The target was Antigen 2 from Metakinetoplastina, possibly a single domain of it: MDAPEWTKDAQSIQGAKDYVRQASIVDFYEMICRNIFTHHPANLTEFCLRIVKDIMNGTEITSAADFQPKRIDDNKYMRDMAMCSFLDGWILELLRERPGTHLERMEFHKRYLEGLQSESDTGK

The starting binder was a 117-residue nanobody: EVQLVESGGGLVQPGRSLTLSCAASGFTVSGYLMGWYRQAPGKQRELVAAIRGGRTSYADSVKGRFTISRDNAKNSIYLQMNSLRPEDTALYYCAAIKLLIDLEVYWGQGTQVTVSS

The site was mostly helical, comprising the target's N-terminal stretch from Met1 to Arg21, Tyr29 and Cys33, and residues from Leu87 to Leu95. Numbering runs sequentially along each chain and follows no antibody scheme. All structures and effects on binding described here were computed, and none was measured in a laboratory.

At the start, the binder's CDR3 loop supplied much of the hydrophobic contact. Its Ile97, Leu99 and Leu103 gathered around target Trp6, while its Glu104 formed a salt bridge with target Arg21. The binder's framework also took part, with Tyr37, Arg45 and Leu47 hydrogen bonding to the target backbone.

In silico, the first substitution, T56I, left affinity for the target about the same. Thr56 in the binder's CDR2 had no steady contact, and isoleucine only grazed target Asp2, so the added hydrophobic surface probably had little to rest against. The starting sequence remained the working design.

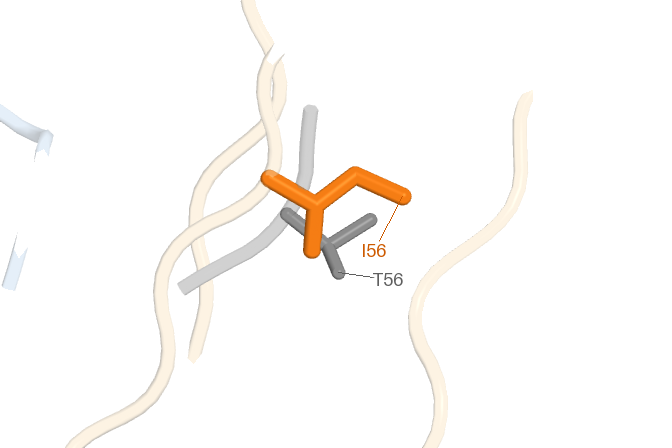
T56I, with the old side chain gray and the new one orange; target residues, blue in close-ups, are too distant to be drawn here. These views use one predicted model apiece and draw its polar contacts as dashes; a bond that most other predictions lack is treated as absent in the text.

The variant combining R52Y and L100F was predicted to keep roughly the affinity of the working design. Binder position 52, in CDR2, traded a faint contact with target Leu92 for one with Asp88. In CDR3, Leu100 had only brushed target Asp88 and Ile91, whereas phenylalanine lay against Leu87 and made a backbone hydrogen bond to Asp88. The added contacts brought no net gain, and neither substitution was kept.

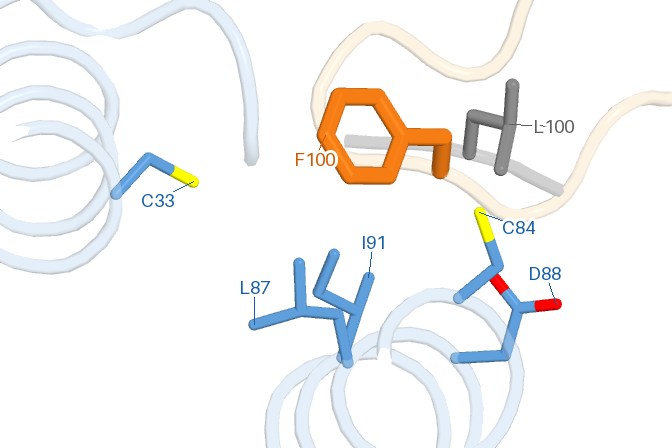
L100F beside target Cys33, Cys84, Leu87, Asp88 and Ile91.

The short version for L103W: worse predicted binding. Binder Leu103 had nestled among target Trp6, Ala16, Lys17 and Val20, and with tryptophan the complex could not be modeled reliably. The large indole ring may have overfilled a space suited to leucine, which stayed.

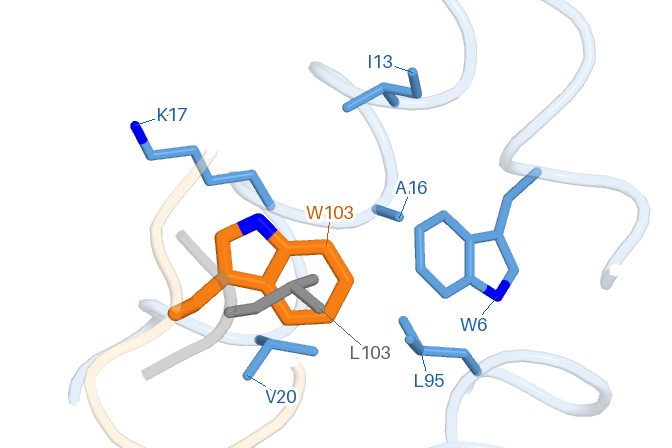
L103W among target Trp6, Ile13, Ala16, Lys17, Val20 and Leu95.

The modeled complex suggested that L100N tightened binding relative to the working design. Asparagine, like leucine, only skimmed target Asp88 and Ile91, so the local contacts did not explain the gain. Elsewhere, Leu33 in the binder's CDR1 came to rest on target Ala3, perhaps through a small shift in how the chains met. Asn100 entered the working design.

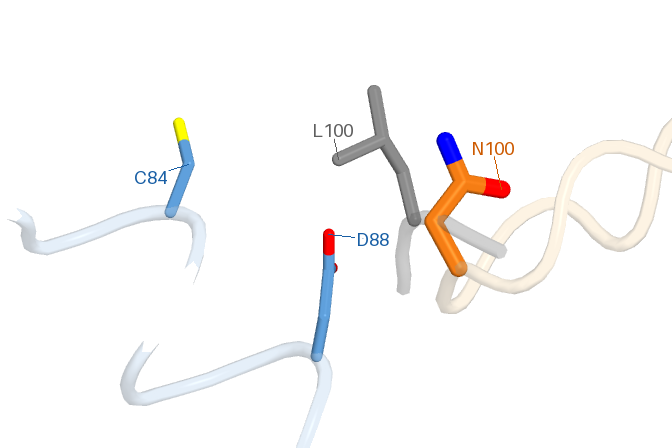
L100N near target Cys84 and Asp88.

For binding to the target, R52E together with L99I was computed to be inconsequential. Binder position 52 reversed its charge but stayed peripheral, grazing target Met1 instead of Leu92. At binder position 99, isoleucine retained leucine's contacts with target Pro4, Trp6 and Leu92. A neutral pair can conceal opposing effects, so this did not prove either substitution harmless alone. Both were dropped.

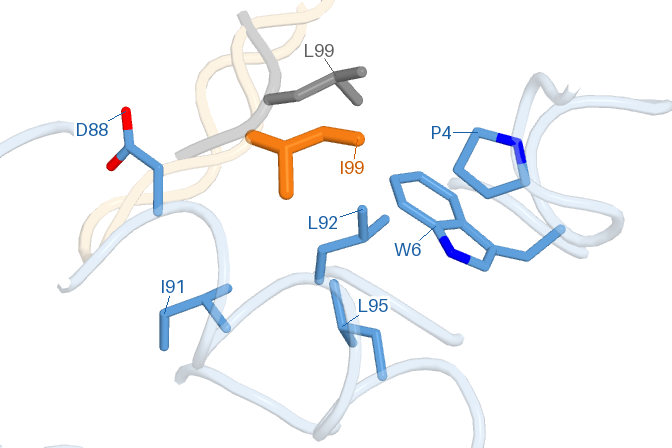
L99I among target Pro4, Trp6, Asp88, Ile91, Leu92 and Leu95.

The variant with R52Y and I101M looked, in the prediction, like a better binder than the working design. Binder Tyr52 lightly touched target Met1, where arginine had brushed Leu92. In CDR3, Met101 lay against target Tyr29 and Ile91, just as isoleucine had. Flexible, unbranched methionine might have fitted that surface more easily, but the contacts showed no clear cause, and neither substitution could be credited alone. Both were carried forward alongside Asn100.

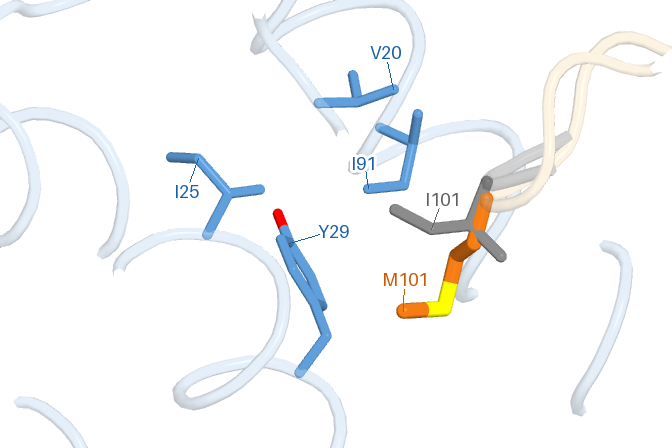
I101M beside target Val20, Ile25, Tyr29 and Ile91.

In silico, N100F sharply lowered affinity for the target. Binder Asn100 had made only marginal contact with target Asp88 and Ile91, yet its replacement left the nanobody without a dependable placement. With so little direct contact to lose, the trouble may have lain in how this version of the loop accommodated the ring. Asn100 stayed.

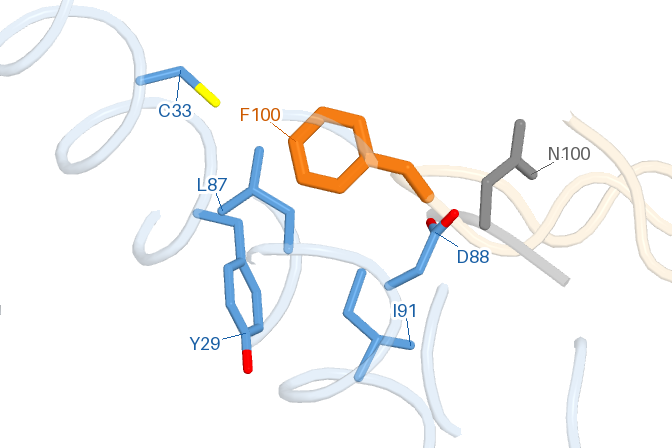
N100F with target Tyr29, Cys33, Leu87, Asp88 and Ile91.

The variant carrying L99I alone was expected to lose affinity for the target. Binder Leu99 had contacted target Pro4, Trp6 and Leu92, and isoleucine held the latter two while exchanging Pro4 for Ile91. Branching closer to the backbone may have cost it the reach to Pro4. In the earlier neutral pair that contact had survived, so the effect seemed to depend on the surrounding sequence. Leucine was retained.

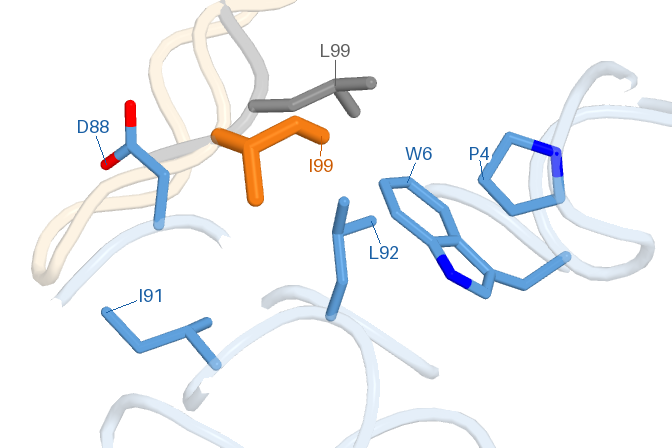
L99I beside target Pro4, Trp6, Asp88, Ile91 and Leu92.

For N100I, the short version was much worse predicted binding. Asparagine's light touch on target Asp88 and Ile91 gave way to a complex too uncertain to interpret. Asparagine tolerates backbone conformations that beta-branched isoleucine resists, which may have mattered in this loop. The working design was unchanged.

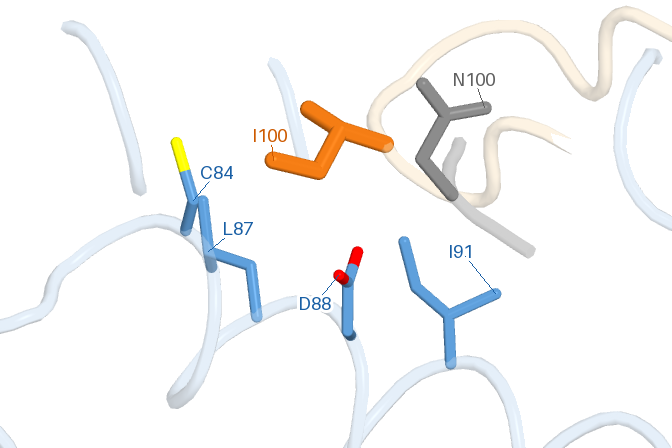
N100I near target Cys84, Leu87, Asp88 and Ile91.

Modeling suggested that R55V with L103F greatly loosened binding compared with the working design. In CDR2, Val55 contacted target Met1 as arginine had, and binder Phe103 kept leucine's partners, target Trp6, Ala16, Lys17, Val20 and Leu95. Binder Arg45 gained contact with target Ala10, while binder Leu99 lost target Pro4. These modest differences did not account for so large a loss, and the blame could not be divided. The pair was rejected.

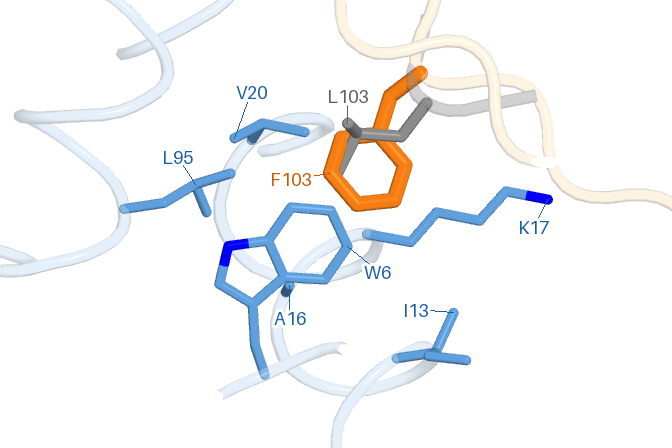
L103F among target Trp6, Ile13, Ala16, Lys17, Val20 and Leu95.

For binding to the target, L33D with L103F was predicted to be very harmful. Binder Leu33 had rested on target Ala3, and binder Leu103 had filled the patch beside target Trp6, but the variant gave no trustworthy arrangement. A charge against a nonpolar surface and a ring in a snug space were both plausible causes. Neither substitution was kept, and every variant with an aromatic residue at 103 had fared worse.

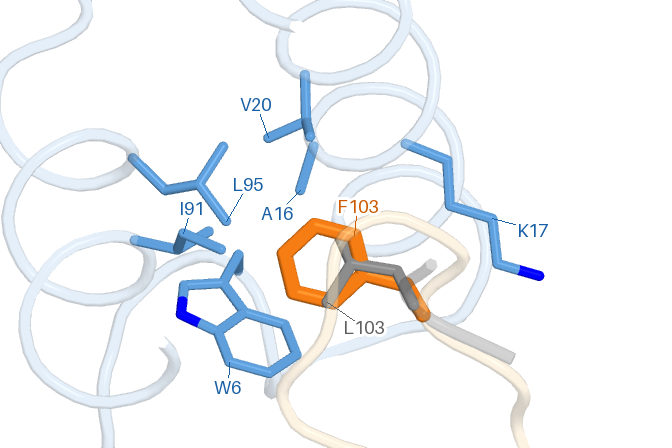
L103F with target Trp6, Ala16, Lys17, Val20, Ile91 and Leu95.

As modeled, the I97Y variant looked like a far worse binder than the working design. Ile97, at the start of CDR3, had sat against target Trp6, Thr7 and Ile13. With tyrosine the binding geometry was uncertain, possibly because this compact site had no room for a long ring tipped with a hydroxyl. Isoleucine stayed.

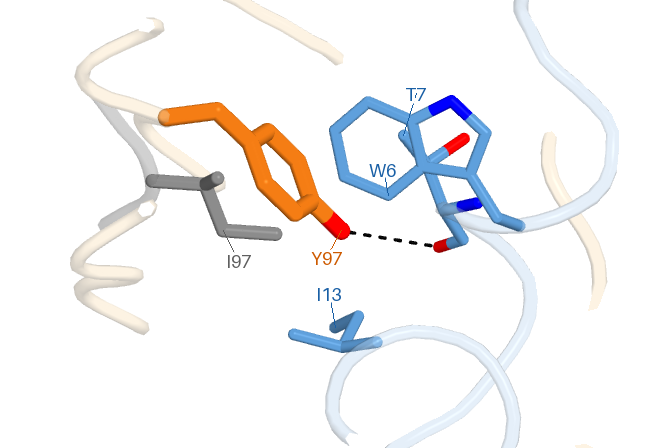
I97Y beside target Trp6, Thr7 and Ile13.

In silico, V105P lowered affinity by a wide margin. Val105 in CDR3 had contacted target Ile13 and Lys17, whereas proline reached only Ile13. Binder Met101 gained target Val20, and binder Glu104 formed a salt bridge with target Lys17. However, binder Leu33 lost target Ala3, and framework Gln44 lost both its contact with target Asp9 and its hydrogen bond to the Gln11 backbone. Such scattered changes suggested that proline's constrained backbone had shifted the nanobody on the site. The substitution was discarded.

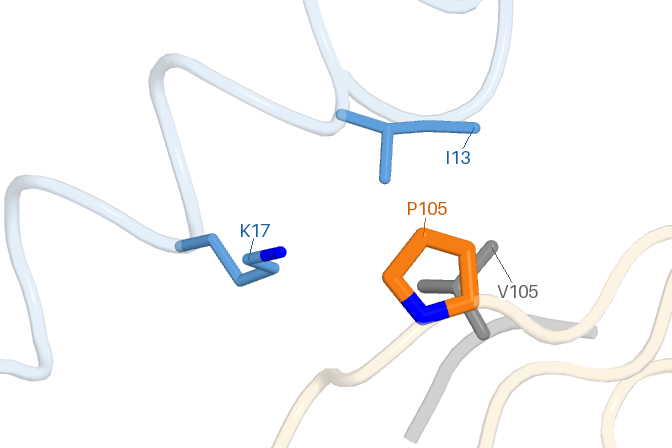
V105P next to target Ile13 and Lys17.

The V105W variant was expected to lose a great deal of affinity. Valine's contacts with target Ile13 and Lys17 were replaced by no reliable model of the complex. Together with the proline result, this suggested that the position suited a small side chain on an ordinary backbone. Val105 remained.

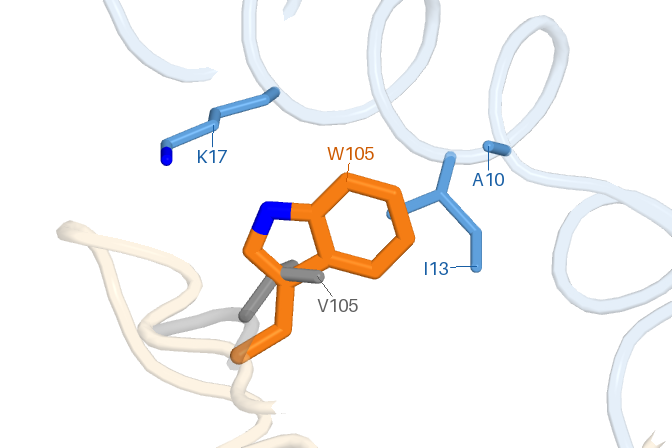
V105W near target Ala10, Ile13 and Lys17.

The short version for N100F with M101P: better predicted binding. Where Asn100 had hardly engaged, binder Phe100 settled against target Tyr29, Cys33, Leu87 and Ile91 and made a backbone hydrogen bond to Asp88. Binder Pro101 gave up methionine's hold on target Tyr29 and Ile91, only grazing Val20 and Ile91. Binder Leu33 moved from target Ala3 to Pro4 and Thr7. Target Thr7 also gained binder Leu47 and lost binder Ile97, and the hydrogen bond from binder Gln44 to target Gln11 disappeared.

N100F alone had done very badly in the same working design, so its effect depended on its neighbor. Proline may have shaped the loop to present the ring, or vacated space that methionine had occupied. It was never tested without Phe100. Both substitutions were adopted.

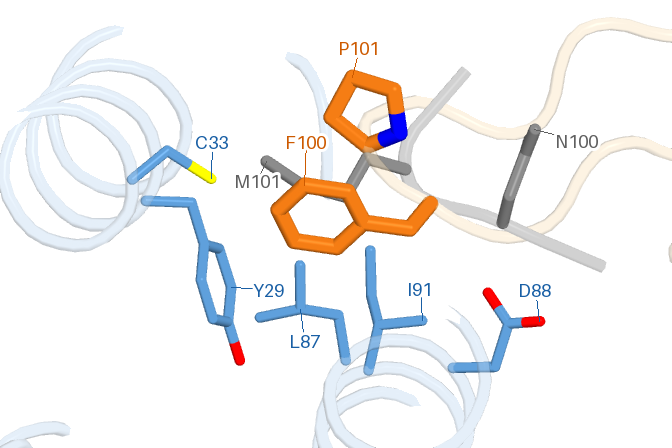
N100F and M101P with target Tyr29, Cys33, Leu87, Asp88 and Ile91.

The modeled complex suggested that A50V with F100I bound far more loosely than the new working design. In CDR2, Val50 pressed against target Ala3, which alanine had only brushed. Binder Ile100 kept target Tyr29, Leu87 and Ile91 but lost Cys33 and the backbone hydrogen bond to Asp88. Poorer filling of that patch was a plausible cause, although crowding by Val50 could not be excluded. Neither was kept.

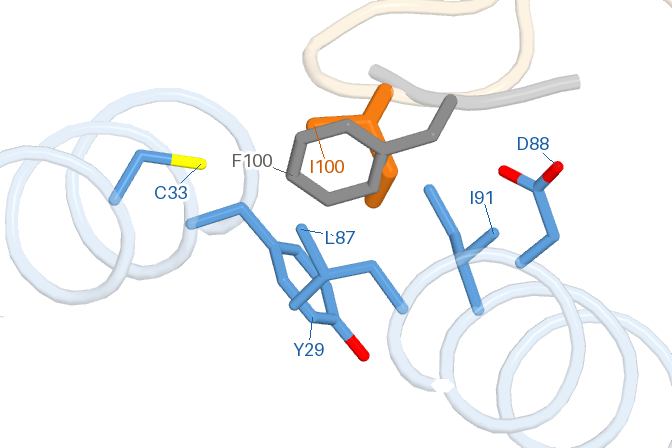
F100I among target Tyr29, Cys33, Leu87, Asp88 and Ile91.

The best design overall carried R52Y, L100F and I101P relative to the start: EVQLVESGGGLVQPGRSLTLSCAASGFTVSGYLMGWYRQAPGKQRELVAAIYGGRTSYADSVKGRFTISRDNAKNSIYLQMNSLRPEDTALYYCAAIKLFPDLEVYWGQGTQVTVSS

Its interface was modeled with confidence, and it was predicted to bind far better than the starting nanobody. It differed from the early, neutral variant with R52Y and L100F only at position 101, which again pointed to the value of proline in that setting.

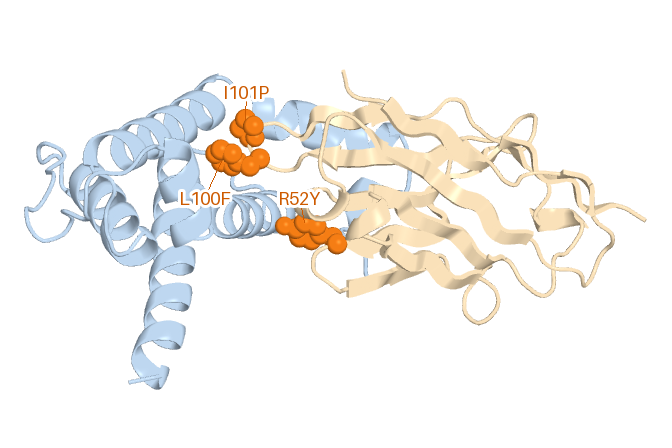
The whole final complex, with the target pale blue, the binder pale orange and the side chains changed by R52Y, L100F and I101P as orange spheres.

For this target, the predictions favored a binder with medium-sized aliphatic side chains, Ile97, Leu99 and Leu103, around target Trp6. They also favored Phe100, when followed by Pro101, on the patch formed by target Tyr29, Cys33, Leu87 and Ile91. Polar contacts accompanied this core: binder Asp102 and Glu104 formed salt bridges with target Arg21, and binder Tyr52, in the final complex, hydrogen bonded to target Asp88. Binder Leu33, Tyr37, Leu47, Ser57 and Trp107 held the target's N-terminal stretch.

The predictions disfavored aromatic residues at binder positions 97 and 103, proline or tryptophan in place of Val105, isoleucine at 100, and isoleucine at 99 as a lone substitution. Above all, they favored choosing positions 100 and 101 together, since the same phenylalanine that was modeled to bind poorly beside methionine belonged to the best design beside proline.